User: Which surface does this minibinder cover on its target, a ribbon-helix-helix domain-containing protein from Bacillales?

Target: MDTKQWVPIRKVRSDKKIRVNPSLNTDTHNKLEQLALSCEMTKTKLAEEILKLSLNSPDIVRYLQTKYNKNPRHKINPVIVDKRVQYMYFD

Starting binder: MDIVQEILQIMLDMLEKVATSPTTSDPEEIAREIAEEYVERARGEGEDEETLYRFFTSAARIAVELLTS

Here is the predicted structure of the unmutated complex.
Amino acid sequence: MDTKQWVPIRKVRSDKKIRVNPSLNTDTHNKLEQLALSCEMTKTKLAEEILKLSLNSPDIVRYLQTKYNKNPRHKINPVIVDKRVQYMYFD
Amino acid sequence: MDIVQEILQIMLDMLEKVATSPTTSDPEEIAREIAEEYVERARGEGEDEETLYRFFTSAARIAVELLTS
């Protein structure tokens, strides 16, 4: 005897945002503020978009790994699966 | 150094360069020219030039996407 296999449509997970608090030097902050005004968005929104696009770019992630990774056991290999970037351990 | 600070600084510098380009130019051409400039400046620092080129090309394309969307 097995369960009925009709599965109700579920909402995707919550769109909860998690705040991060990087420290920016004055030059970076001023550029962020002025470009955000030019783009008619808040500086928080512009920073969010920049980080989102950068962290979803395999080439940018690979650059960061090459430049800053100090633990080979934690090296990340960014791969594209179903048109999305996934982070895998490099082995 | 804060890696988030570095990403934002590089990307904001790219946005400024793209926004100030005298352009009717092809966005792909702008991205390529900017990437070549950054690779030339980084030459001799011991990093793999192909990795640098891919990084700066991707960064410039992101900047173009942000300014033209």
């Amino acid at each position: 005897m097995d369960t009925k296999q009709w599965v109700p449509i579920r909402k995707v997970r919550s769109d909860k945002k998690i705040r991060v608090n990087p420290s920016l030097n004055t030059d970076t902050h001023n550029k962020l503020e002025q470009l955000a005004l030019s783009c008619e968005m808040t500086k928080t929104k512009l920073a969010e978009e920049i980080l989102k696009l950068s962290l979803n770019s395999p080439d940018i992630v690979r650059y960061l790994q090459t430049k800053y990774n100090k633990n080979p056991r934690h090296k990340i290999n960014p791969v594209i699966v179903d048109k999305r970037v996934q982070y895998m351990y490099f082995d | 150094m804060d890696i988030v600070q570095e990403i934002l600084q590089i990307m904001l510098d790219m946005l400024e360069k793209v926004a100030t380009s005298p352009t009717t130019s092809d966005p792909e051409e702008i991205a390529r020219e900017i990437a070549e400039e950054y690779v030339e400046r980084a030459r001799g620092e011991g990093e793999d030039e192909e990795t640098l080129y891919r990084f700066f090309t991707s960064a410039a394309r992101i900047a173009v996407e942000l300014l033209t969307s």

Reply: It covers a mostly helical, hydrophobic surface with polar edges. The binder's first helix lies across target L24, L35, A47, I50 and L51, while its third meets target L53, I60 and Y63. All structures and outcomes here are computed predictions, with no binding measurements behind them.

User: What does I to P at position 7 do?

Reply: It is expected to hurt badly relative to the incumbent, meaning the best design so far. Binder I7 rests against target L51 and L64, and the variant cannot be placed reliably. Proline lacks a backbone NH and probably disturbs the first helix.

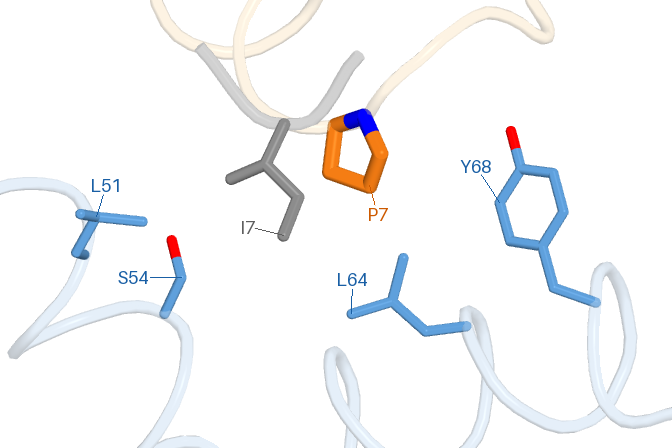
I to P at position 7, with the old side chain gray, the new one orange, and target L51, S54, L64 and Y68 blue. Only one of the repeated predictions is pictured each time, with dashes for its possible hydrogen bonds; the text follows the consensus of the predictions, so the two can differ.

User: And I to L at position 3 with T to L at position 51?

Reply: The predicted effect is positive, making this the incumbent. Binder L3 only grazes target L64 and Y68, and binder E6 loses its salt bridge to target K67. However, position 51 in the third helix goes from brushing target Y63 and T66 to packing against both and R62. That added packing may explain the gain, though neither mutation is tested alone.

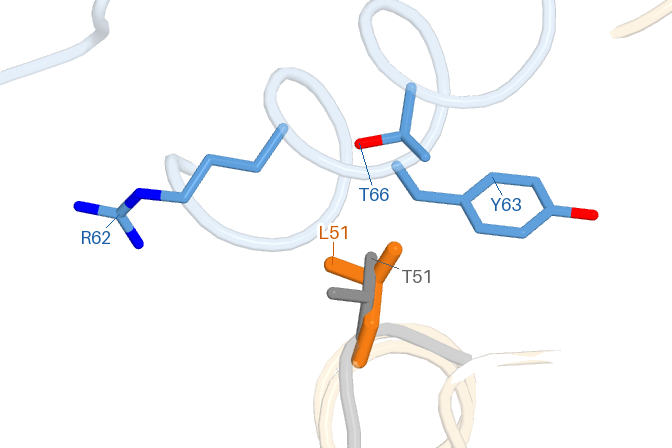
T to L at position 51, beside target R62, Y63 and T66.

User: What about I to T at position 62?

Reply: It is far inferior by the score. Both side chains meet target L53, so the contacts explain little. A smaller, polar residue may cover that leucine poorly.

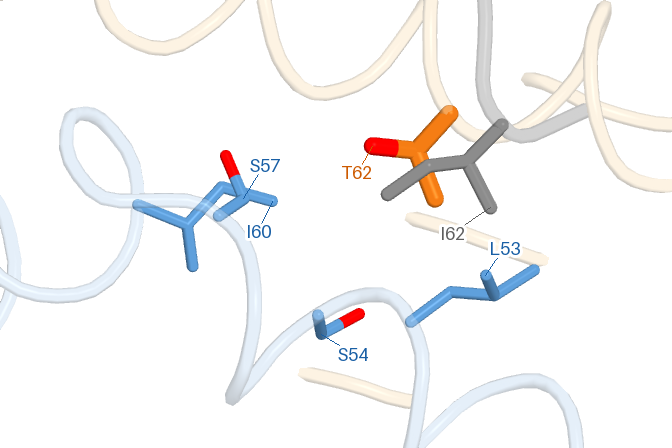
I to T at position 62, near target L53, S54 and I60.

User: And D to S at position 2 with M to T at position 11?

Reply: The pair is predicted to diminish binding sharply, leaving no dependable pose. Binder D2 only skims target P22 and S23, whereas M11 sits against target I50. Losing methionine is the likelier cause, but the effects are not separated.

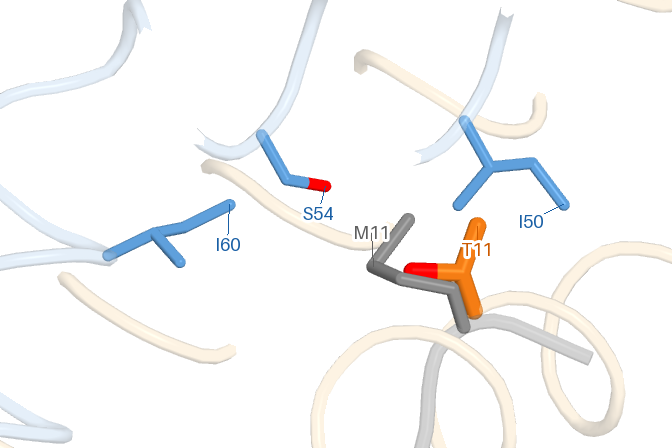
M to T at position 11, with target I50, S54 and I60.

User: How does E to H at position 65 fare?

Reply: It is superior by the score and is carried forward. Either residue makes only glancing contact with target L53 from the third helix, so the gain has no evident explanation.

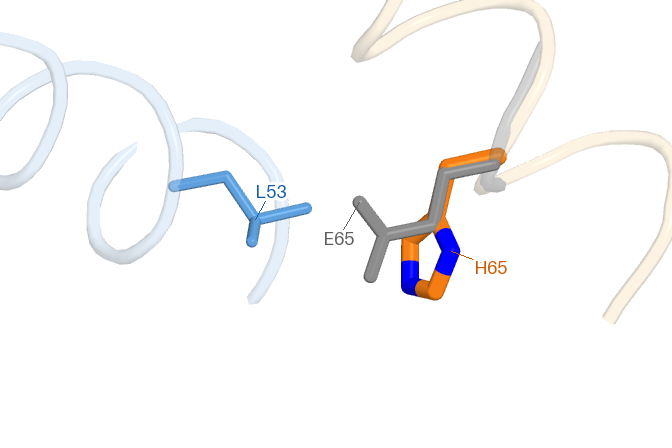
E to H at position 65, beside target L53.

User: What about M to F at position 11 with I to Y at position 62?

Reply: The predicted effect is strongly negative. The original residues lie against target I50 and L53 respectively, and the variant has no trustworthy placement. Aromatic rings may crowd one or both sites.

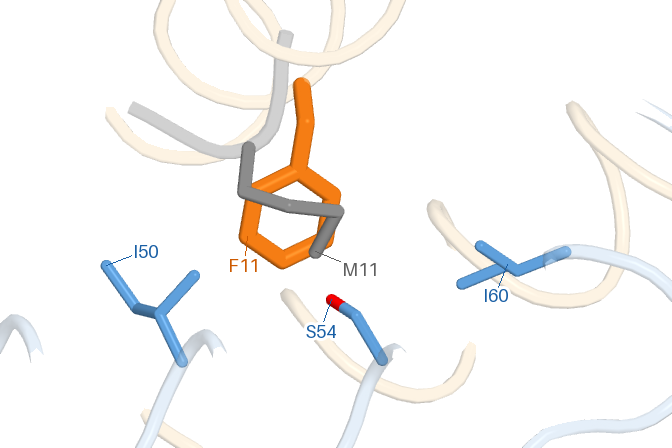
M to F at position 11, with the variant overlaid on the incumbent's pose near target I50, S54 and I60.

User: And L to N at position 8?

Reply: It is expected to hurt greatly. Binder L8 nestles among target L24, A47 and I50, and with asparagine the pose becomes uncertain. An amide probably finds too few hydrogen-bond partners in this nonpolar patch.

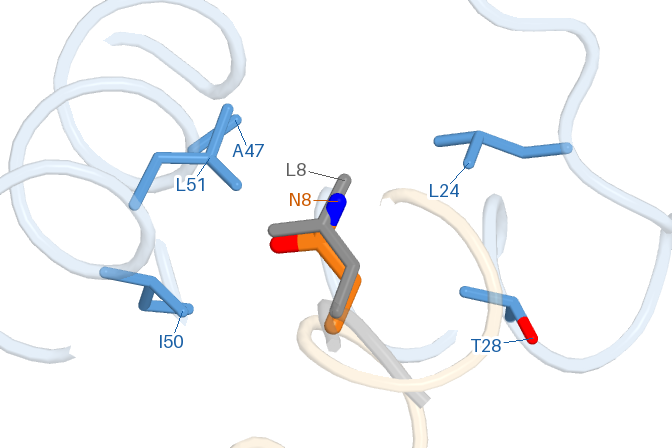
L to N at position 8, among target L24, A47 and I50.

User: What does R to K at position 54 do?

Reply: The predicted effect is neutral, so arginine stays. Both pack against target D59. Lysine avoids a close approach to the like-charged target R62, without apparent benefit.

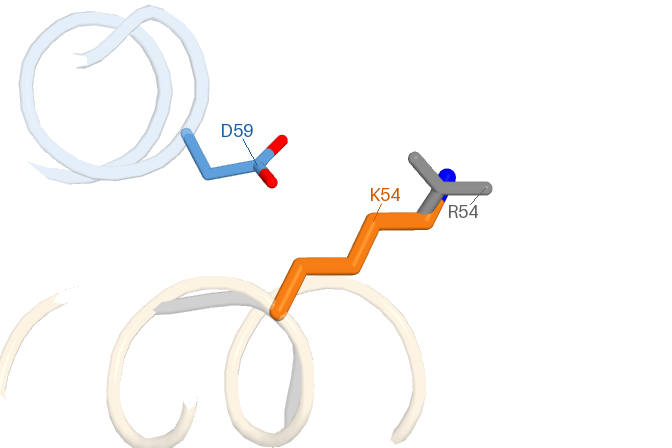
R to K at position 54, beside target D59.

User: And L to F at position 8?

Reply: This variant is far inferior by the score. Phenylalanine keeps leucine's partners and reaches target L51, but binder V4 and I7 lose their packing on that residue. Binder Q9 also loses its hydrogen bond to target D27. The ring may displace its neighbours, suggesting that size matters alongside hydrophobicity.

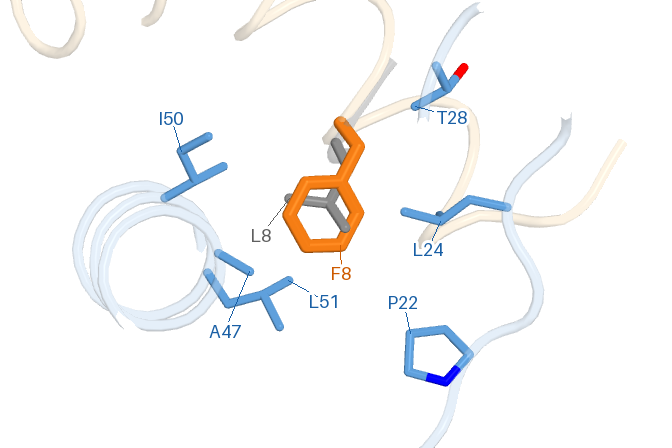
L to F at position 8, among target L24, A47, I50 and L51.

User: How about L to Y at position 12?

Reply: It is predicted to diminish binding substantially. Leucine contacts target T28, K31, L32, L35 and I50, while tyrosine retains only K31 and L35. Binder D13 also loses its salt bridge to target K31. Tyrosine seems too bulky to settle where leucine does.

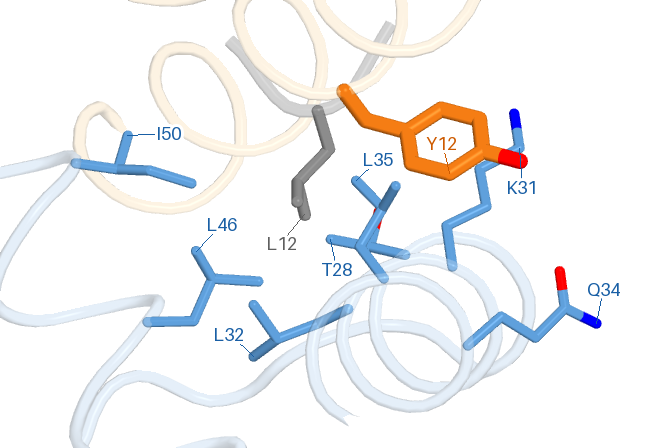
L to Y at position 12, with target T28, K31, L32, L35 and I50.

User: And L to V at position 66?

Reply: It is about level by the score and is not kept. Near the third helix's end, leucine packs against target L53, while the shorter valine just brushes L46, E49 and L53. Binder H65 gains packing on target L53, perhaps compensating.

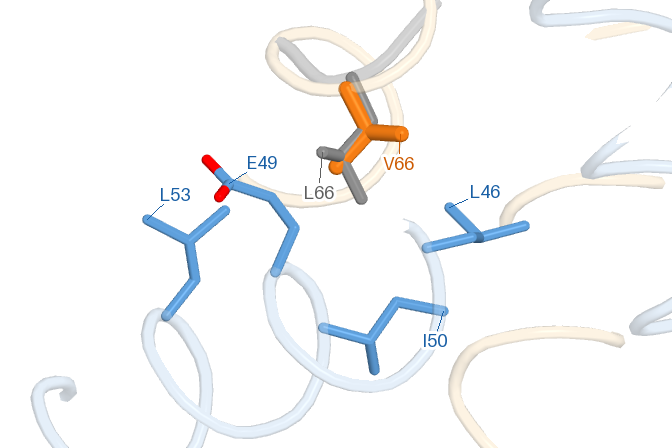
L to V at position 66, near target L46, E49 and L53.

User: What about A to S at position 59?

Reply: It is expected neither to help nor to hurt, and alanine remains. Both residues only graze target I60, so the added hydroxyl appears to matter little.

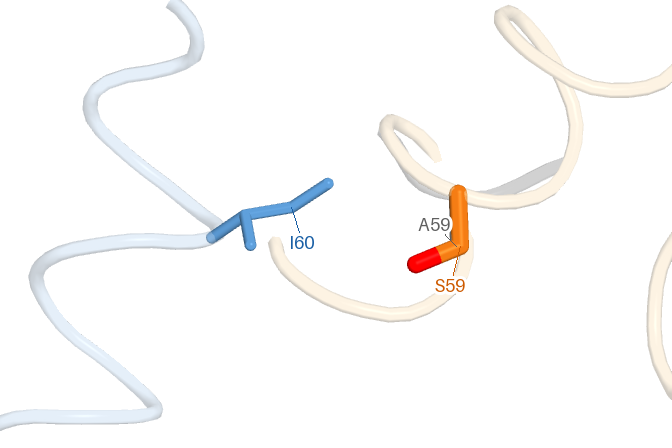
A to S at position 59, beside target I60.

User: And L to M at position 15?

Reply: It is predicted to boost binding and joins the incumbent. This first-helix position keeps target L35 and trades I50 for L46, which binder L66 now also contacts. Methionine's longer, flexible chain plausibly suits that hydrophobic corner.

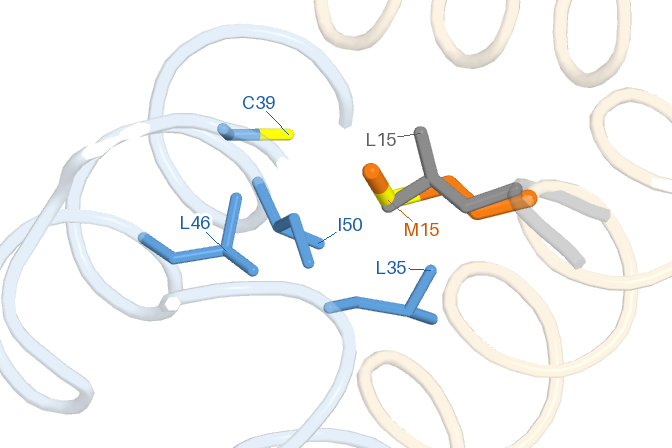
L to M at position 15, with target L35, C39, L46 and I50.

User: How about D to E at position 2 with M to Q at position 11?

Reply: The predicted effect is negative. Position 2 loses its faint contact with target P22 and S23, while glutamine still meets target I50. A polar amide may suit that isoleucine less than methionine does, though either mutation could contribute.

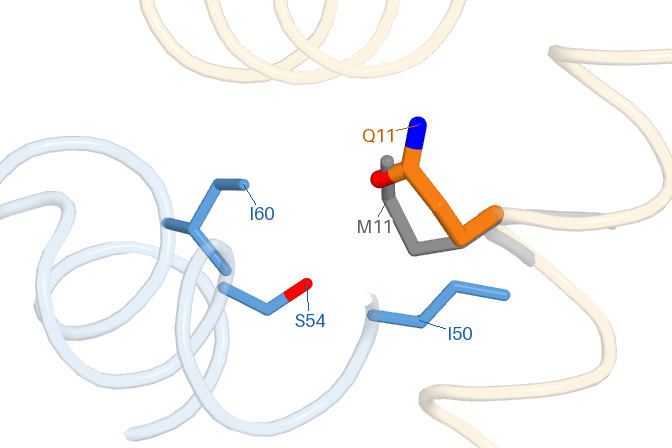
M to Q at position 11, near target I50, S54 and I60.

User: And Q to S at position 9 with M to A at position 14?

Reply: The variant is inferior by the score. Binder Q9 skims target N25 and T28, serine only T28, and position 14 has no stable target contact either way. Binder L66 also loses its packing on target L46. The cause may be indirect and cannot be assigned to either mutation.

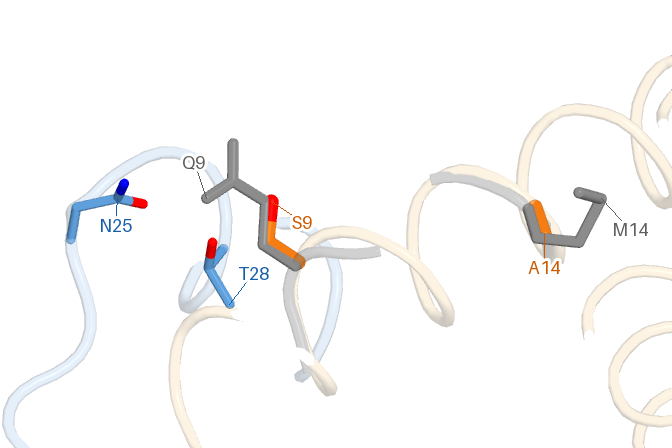
Q to S at position 9 and M to A at position 14, with target N25 and T28.

User: What does I to P at position 7 do on this incumbent?

Reply: It is expected to hurt severely. Proline keeps target L64 but loses L51. Nearby, binder V4 loses target P22 and L51, and binder Q5 loses target L24, consistent with a distorted start to the helix.

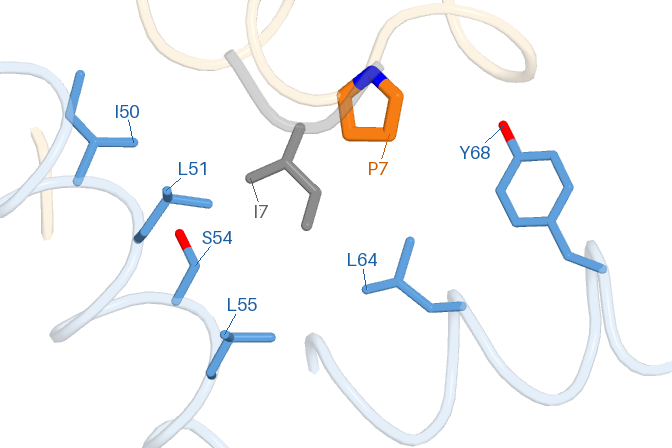
I to P at position 7, among target L51, L64 and Y68.

User: And K to R at position 17?

Reply: Predicted binding is essentially unchanged, so lysine stays. Neither residue makes lasting contact with the target, and the charge is conserved.

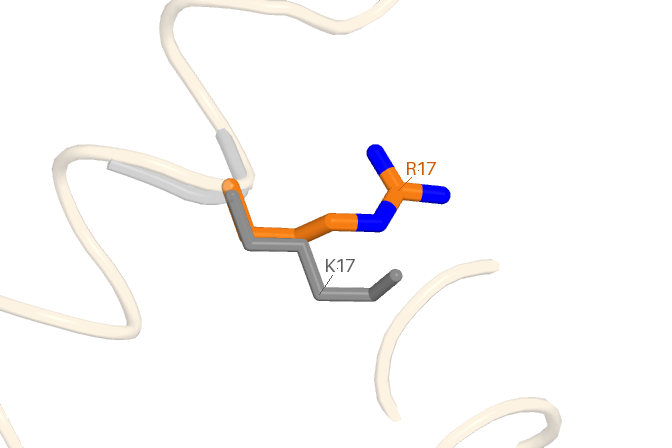
K to R at position 17, with no target residue close enough to draw.

User: What about L to I at position 66?

Reply: It roughly ties by the score, and the incumbent stands. Isoleucine keeps target L53 and exchanges L46 for I50, while binder S58 gains a hydrogen bond to target D59. This site seems to accept several aliphatic shapes.

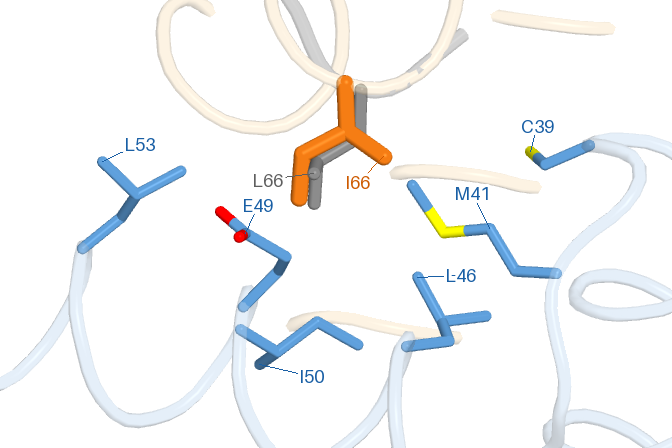
L to I at position 66, near target L46, I50 and L53.

User: Which design is best overall?

Reply: It carries I to L at position 3, L to M at position 15, T to L at position 51 and E to H at position 65. It is far superior to the start by the score, with a confidently predicted interface.

Final binder: MDLVQEILQIMLDMMEKVATSPTTSDPEEIAREIAEEYVERARGEGEDEELLYRFFTSAARIAVHLLTS

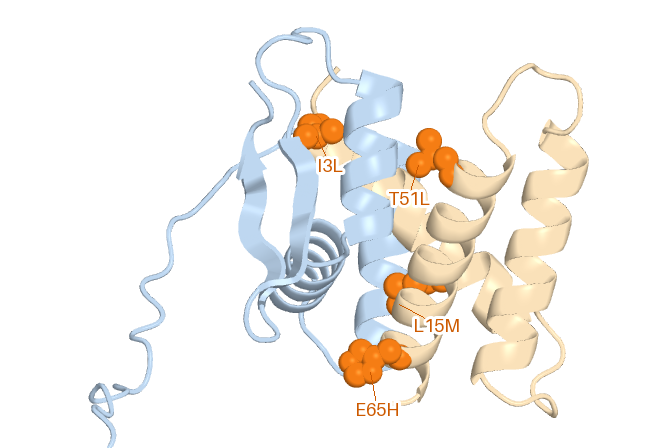
The final complex, with the target pale blue, the binder pale orange and side chains that differ from the start as orange spheres.

User: What does this target want from a binder?

Reply: The predictions favor an intact first helix with closely fitting, nonaromatic hydrophobic residues. Binder V4 and I7 cover target L51, binder L8, M11 and L12 surround target I50, and binder M15 reaches target L35 and L46. At the edge, binder Q5 hydrogen-bonds to target N25 and T28, and binder D13 and E16 pair with target K31, though these three binder positions are not varied.

On the third helix, binder F55 covers target I60 and Y63. The predictions favor isoleucine at 62 against target L53, histidine at 65, and leucine at 51 together with leucine at 3. Positions 17, 54, 59 and 66 tolerate conservative mutations.

They disfavor proline at 7, asparagine or phenylalanine at 8, tyrosine at 12 and threonine at 62. Paired mutations also suggest, less directly, keeping methionine at 11.